# Fitting a nanobody to a nucleotidyl transferase domain

The site mixed hydrophobic side chains with acids and amides across helices, loops and a strand. A binder had to cover greasy surface without stranding polar groups away from water. The target was a polymerase nucleotidyl transferase domain-containing protein from the FCB group.

Target sequence: MGISDQTIEKLRKFCKSCGINTMYLFGSYARNEADSASDLDLLVVFDDNLQLSYLDVLKLKEELEKLTGTRIDLLEEKAIRNPLRRKRILEERVLLYAS

Starting nanobody: EVQLVESGGGLVQPGGSLRLSCAASGFFFDLFPISWVRQAPGKGLEWVSYINRFGDTTNYADSVKGRFTISRDNSKNTLYLQMNSLRAEDTASYYCARLSKSSDRNNVWGQGTLVTVSS

Modelled complex:
Amino acid sequence: MGISDQTIEKLRKFCKSCGINTMYLFGSYARNEADSASDLDLLVVFDDNLQLSYLDVLKLKEELEKLTGTRIDLLEEKAIRNPLRRKRILEERVLLYAS
Amino acid sequence: EVQLVESGGGLVQPGGSLRLSCAASGFFFDLFPISWVRQAPGKGLEWVSYINRFGDTTNYADSVKGRFTISRDNSKNTLYLQMNSLRAEDTASYYCARLSKSSDRNNVWGQGTLVTVSS
């Protein structure tokens, strides 16, 4: 199961609205292996001028869930600490938006 | 649509006061620092003032310190510039701007509001 063009356009508009400079798809949707229970895994890079709290990020995740109708796993690129996870994500990621 | 719309410009005598407003829409205003930038006729852009997302850190160009006050109301998605003791050299188009540190392409500019200070 993949991600529709309509959902991609919604995600691109969202990036502009909240200062996300780059967004990638990763995980099962990026591998075209997603089912109805799969999270939509999104990797983001925020603009450097933003000072987001944990609560701000939770709010953005909730807005993305409303926008897409899908459970979201929202990951910041800066927050990846595990080298094996980082390698896996870099290998499979698909660019959705770049400013 | 990400937008910034300025208002409140006009003709004012030297020594007078004017309050500019900037209405934001289409983005999460309370996440962003915002600036005022002005352009005098035939001149380049001049940064005027900055306010952080919470309104608790502000900065001003030396040319306006003590005369201008930047503020914001996040509940109304609105930025303000109170301009007191206006001078002829303050004549300019005033823009509010959401400026990006990482990319000029992420900059959001208003259309500007003209302030004319003339006796």
């Amino acid at each position: 199961m993949g991600i529709s063009d309509q959902t991609i356009e919604k995600l691109r508009k969202f990036c502009k609205s909240c200062g996300i400079n780059t967004m990638y798809l990763f995980g099962s949707y990026a591998r075209n292996e997603a089912d109805s229970a799969s999270d939509l895994d999104l990797l983001v890079v925020f603009d450097d001028n933003l000072q987001l709290s944990y609560l701000d990020v939770l709010k953005l995740k909730e807005e993305l869930e409303k926008l897409t109708g899908t459970r979201i796993d929202l990951l910041e690129e800066k927050a990846i600490r595990n080298p094996l996870r980082r390698k896996r994500i870099l290998e499979e990621r698909v660019l959705l938006y770049a400013s | 649509e990400v937008q910034l719309v300025e208002s409140g410009g006009g003709l004012v005598q030297p020594g007078g006061s004017l309050r500019l407003s900037c209405a934001a829409s289409g983005f999460f205003f309370d996440l962003f620092p915002i600036s005022w930038v002005r352009q005098a006729p035939g001149k380049g852009l001049e940064w005027v003032s900055y306010i952080n997302r919470f309104g608790d850190t502000t900065n001003y160009a030396d040319s306006v310190k003590g005369r201008f006050t930047i503020s914001r109301d996040n509940s109304k998605n609105t930025l303000y510039l109170q301009m007191n003791s206006l001078r002829a050299e303050d004549t300019a188009s005033y823009y509010c701007a959401r400026l990006s540190k990482s990319s000029d392409r992420n900059n959001v500019w208003g259309q500007g509001t003209l302030v004319t200070v003339s006796s």

All structures and binding outcomes here came from prediction, and none was measured experimentally. Numbering runs sequentially along each chain, not by an antibody scheme. Every substitution was in the nanobody, whose starting version was the current lead but had no reliable placement on the target.

## 1. F28I

The binder's CDR1 residue F28, with no assignable contacts, became a smaller, branched isoleucine. This was predicted to be deleterious. The candidate also lacked a dependable pose, leaving the reason unknown.

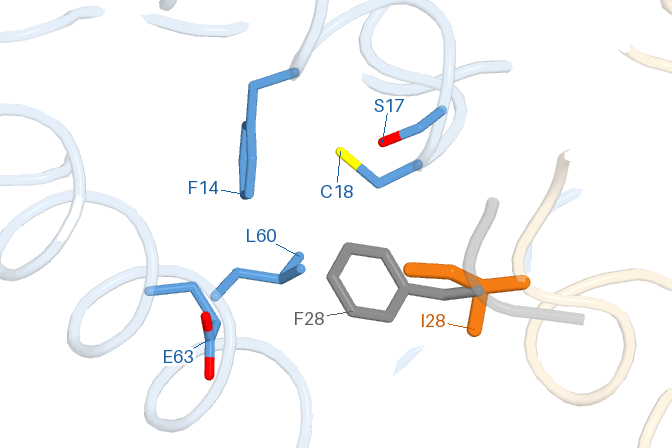
F28I near target F14, C18 and L60, with the old side chain gray, the new one orange and target residues blue. In every panel, a dashed line is a polar contact in that particular model; a bond that most other predictions lack is treated as absent in the text.

## 2. R53N + N106L

This candidate removed a charge from CDR2 and an amide from CDR3, neither with known partners. The pair was predicted to be deleterious. Placement remained too uncertain to explain why.

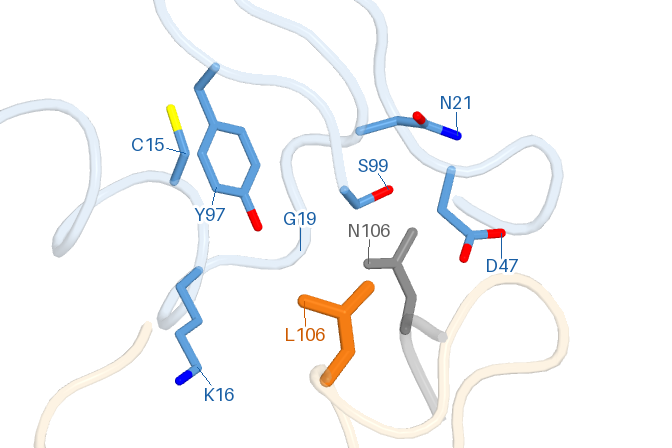
N106L near target N21, Y97 and S99.

## 3. F32Y + R98I

The binder's F32 in CDR1 gained a hydroxyl and R98 in CDR3 lost its charge; neither had defined contacts. The predicted effect was deleterious, and no interpretable interface emerged.

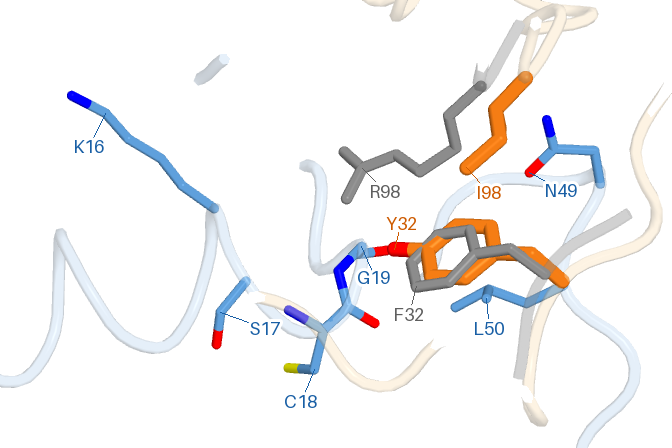
F32Y + R98I near target K16, C18, G19 and L50.

## 4. L99I + S102N

Two CDR3 residues without established partners changed, leucine to its isomer and serine to an amide. The pair was predicted to be strongly beneficial, and this candidate became the current lead.

The nanobody now took a well-defined pose. Its I99 made a backbone hydrogen bond to target N49. Its N102 hydrogen-bonded to target N21 and lay against D48, bonding to both that residue's side chain and its backbone. An amide can donate and accept hydrogen bonds, which plausibly suited this polar patch, although neither substitution was tested alone.

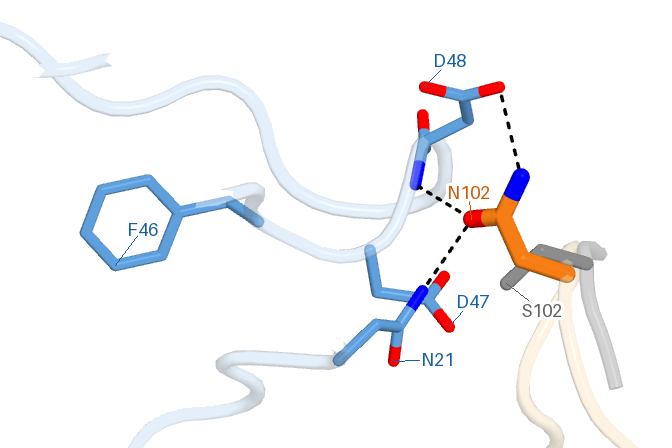
S102N near target N21, D47 and D48.

## 5. D104P

Proline replaced a CDR3 aspartate that had no persistent target contact. The substitution was predicted to be deleterious.

Proline found no partner either. Binder V2 gained contact with target S17 and binder S103 bonded to target N21, but binder F28 lost its packing and backbone bond with S17, and binder P33 left target N49. Constraining the CDR3 backbone may have shifted CDR1 as well.

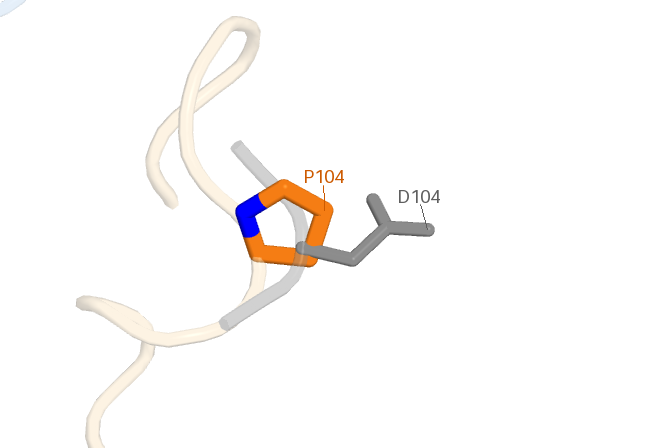
D104P, with no target residue close enough to draw.

## 6. R98Q + N102H

In the current lead, R98 hydrogen-bonded to the backbone of target K16, while N102 bridged target N21 and D48. Replacing both was predicted to be strongly deleterious. The pose became unreliable, perhaps because glutamine lacked arginine's reach or histidine could not reproduce the amide's geometry.

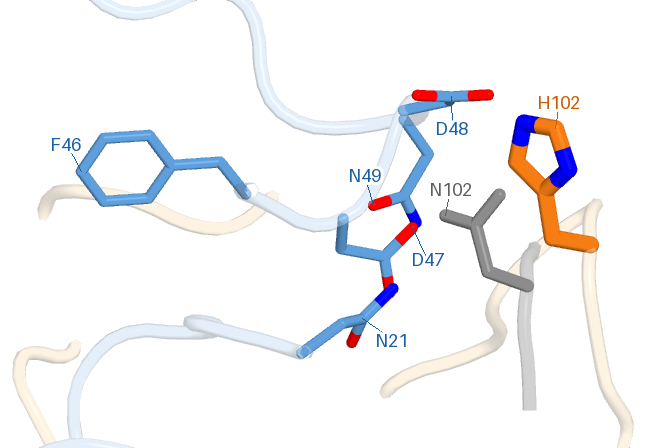
N102H near target N21, D48 and N49.

## 7. G26I + S100Y

Both substitutions added bulk: binder G26 in CDR1 had grazed target S17, and binder S100 in CDR3 had hydrogen-bonded to target D47. Together they were predicted to be strongly deleterious. No clear binding mode survived. Tyrosine may have been too large for serine's place, though isoleucine could also have strained CDR1.

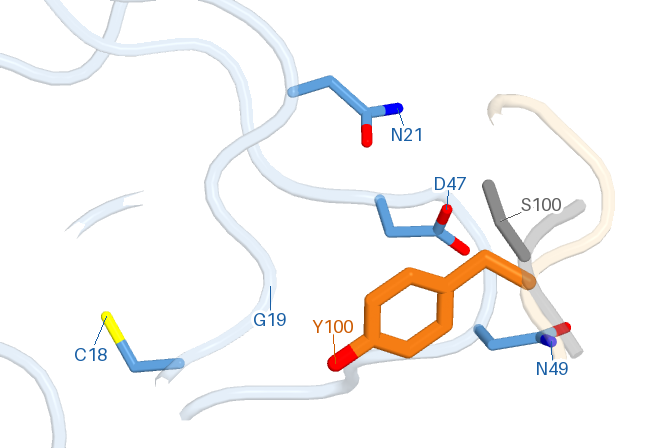
S100Y near target N21, D47 and N49.

## 8. F28H

The binder's F28 nestled against target F14, S17, C18 and L60 and shared a backbone hydrogen bond with S17. Histidine here was predicted to be deleterious.

H28 touched target C18 and E63 and hydrogen-bonded to E63, while binder L31 lost contact with target L60. The new polar bond apparently did not repay the lost hydrophobic packing.

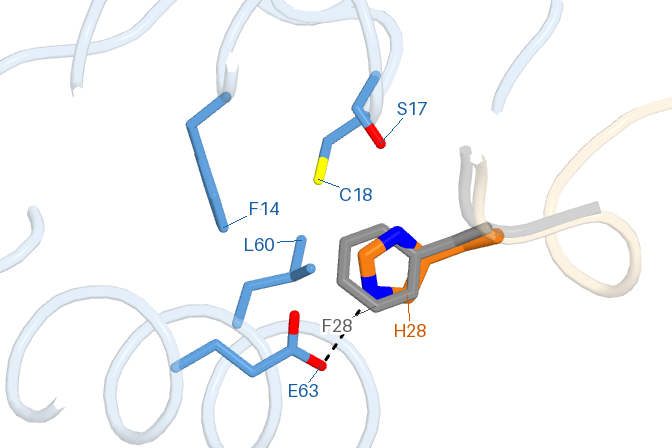
F28H near target F14, C18, L60 and E63.

## 9. G26L + F32L

Leucines replaced binder G26, which skimmed target S17, and binder F32, which covered target C18, G19 and L50. The predicted result was strongly deleterious.

L26 held no lasting contact, and L32 only brushed target S17, C18 and L50. Binder F27 and F28 lost their hold on S17, although binder V2 and S103 gained contacts with target S17 and S99, respectively. Losing the broad ring may have loosened CDR1, but its share could not be separated from that of G26L.

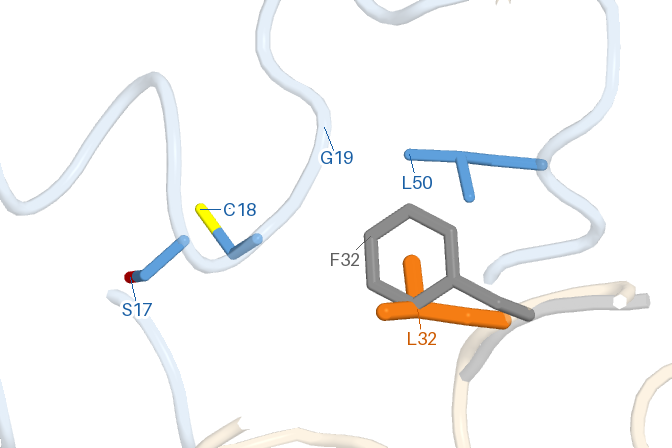
F32L near target S17, C18, G19 and L50.

## 10. F32Y + N106H

This candidate altered binder F32, lying over target C18, G19 and L50, and binder N106, hydrogen-bonded to target N21, Y97 and S99. The combination was predicted to be strongly deleterious. The nanobody could no longer be placed reliably. A crowded hydroxyl, disrupted amide bonds or both could have been responsible.

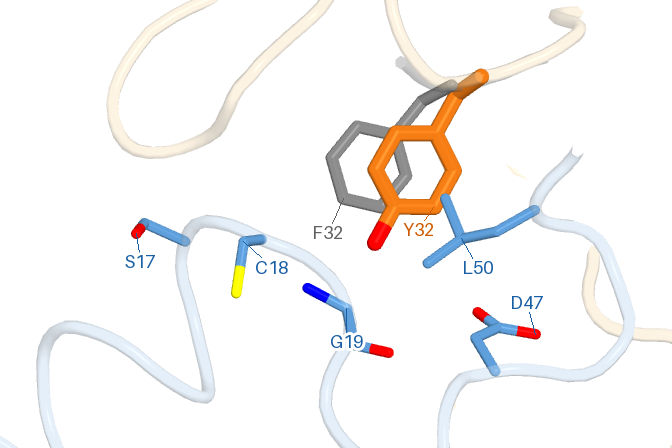
F32Y near target C18, G19, D47 and L50.

## 11. F28E + R98N

Binder F28 occupied the patch around target F14 and L60, and binder R98 reached the backbone of target K16. Their replacement was predicted to be strongly deleterious, leaving no trustworthy pose. A carboxylate probably fitted poorly on hydrophobic surface near target E63, and asparagine may have fallen short of K16.

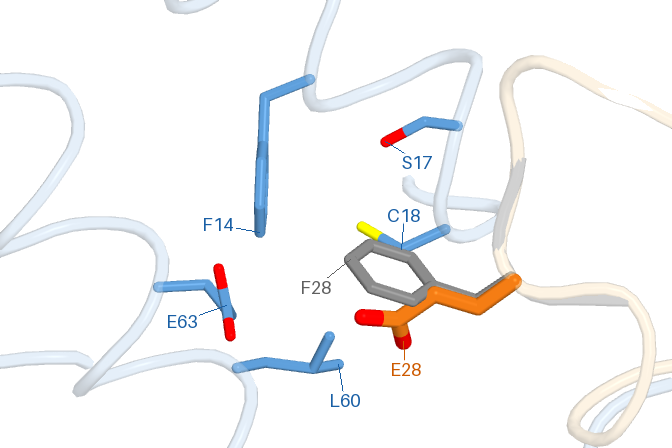
F28E laid onto the earlier design's pose, near target F14, L60 and E63.

## 12. N106Y

Tyrosine replaced the binder amide that bonded to target N21, Y97 and S99. This single substitution was predicted to be strongly deleterious. The defined pose disappeared, suggesting that a bulky ring could not stand in for a compact hydrogen-bonding group.

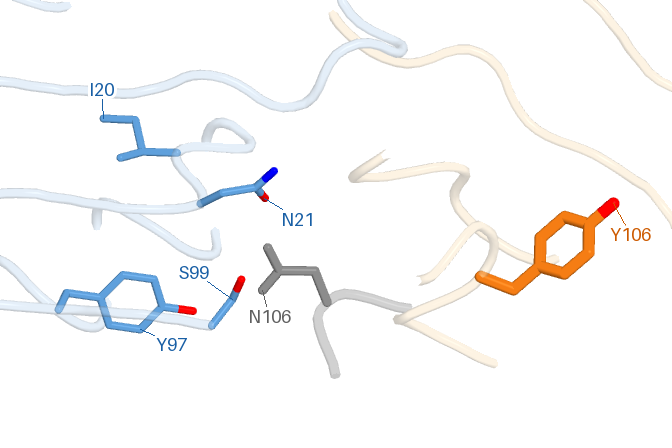
N106Y laid onto the earlier design's pose, near target N21, Y97 and S99.

## 13. G26E

The binder's G26, in marginal contact with target S17, became glutamate. The change was predicted to be beneficial and joined L99I + S102N in the current lead. E26 still only grazed S17, so direct contacts did not explain the gain.

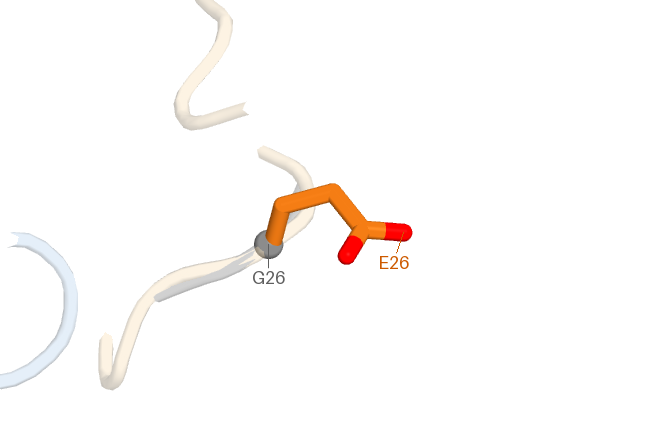
G26E, with no target residue near enough to show.

## 14. F54Y

A hydroxyl was added to F54, a CDR2 residue with no consistent target partner. The effect was predicted to be neutral, and the current lead kept phenylalanine. Y54 was equally unengaged, which probably explained the tolerance.

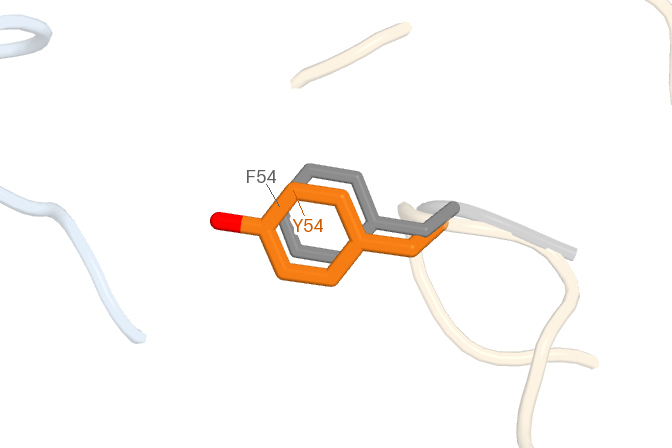
F54Y, with no target residue within drawing range.

## 15. R53F + N102R

Binder R53 formed a salt bridge with target D56 and bonded to the backbone of Q51; binder N102 linked target N21 and D48. Exchanging both was predicted to be strongly deleterious. The placement became uncertain. Phenylalanine could supply neither of R53's polar interactions, and arginine was possibly too long for the space at 102.

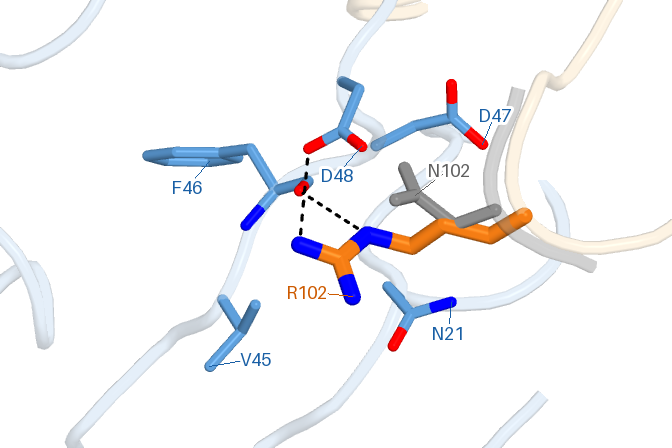
N102R near target N21, D47 and D48.

## 16. L31F + S103W

Aromatic rings replaced binder L31, seated against target C18, L52, D56 and L60, and binder S103, which just reached target S99. This was predicted to be strongly deleterious. No credible pose remained, possibly because of crowding at either position.

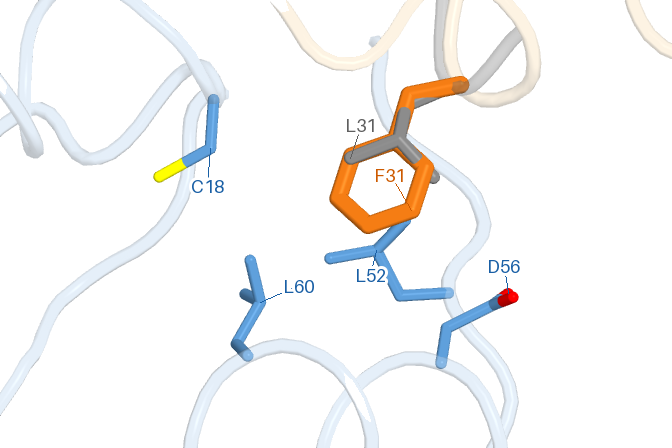
L31F near target C18, L52, D56 and L60.

## 17. I99L + S103T

Binder I99, whose backbone bonded to target N49, reverted to leucine, while binder S103, lightly touching target S99, gained a methyl group. The pair was predicted to be beneficial and entered the current lead.

Both contacts persisted unchanged, leaving the gain unexplained. Isoleucine at 99 was dispensable here, which suggested that S102N had mattered more in candidate 4.

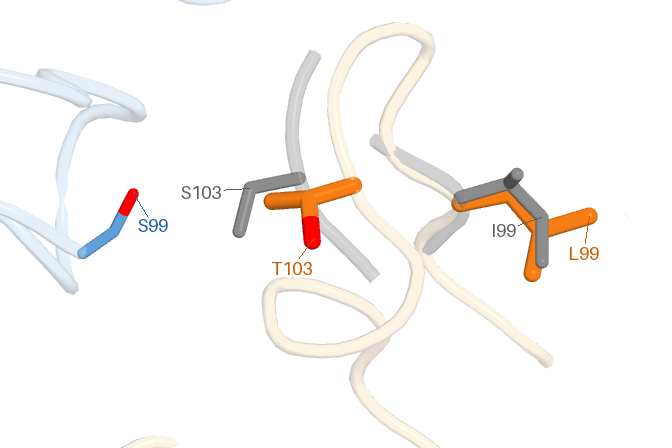
I99L + S103T near target S99.

## The resulting design and what the target favored

Candidate 17 was the best overall. It differed from the start by G26E + S102N + S103T, a set predicted to be strongly beneficial, and its interface was modelled with confidence.

Final nanobody: EVQLVESGGGLVQPGGSLRLSCAASEFFFDLFPISWVRQAPGKGLEWVSYINRFGDTTNYADSVKGRFTISRDNSKNTLYLQMNSLRAEDTASYYCARLSKNTDRNNVWGQGTLVTVSS

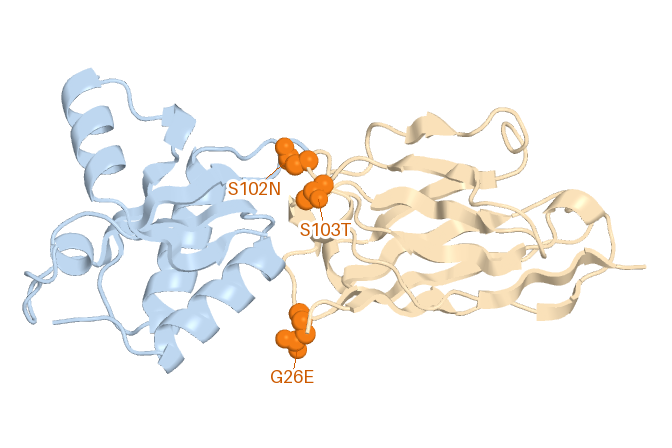
The final complex, with the target pale blue, the binder pale orange and side chains that differ from the start as orange spheres.

The predictions favored a hydrophobic CDR1: phenylalanine at 28 against target F14, C18 and L60, leucine at 31 against L52 and L60, and phenylalanine at 32 over C18, G19 and L50. Binder arginines supplied long polar links, R53 to target D56 and Q51, and R98 to the backbone of target K16.

Further along CDR3, they favored compact hydrogen-bonding side chains: serine at 100 for target D47, asparagine at 102 for N21 and D48, and asparagine at 106 for N21 and S99. Binder position 99 bonded through its backbone with either leucine or isoleucine, and glutamate was preferred to glycine at 26 without an evident partner.

The predictions disfavored histidine at 28, proline at 104 and tyrosine at 106, each tested alone. Paired substitutions also argued, less specifically, against enlarging 31, 100 or 102, altering the ring at 32, or removing the arginines at 53 and 98.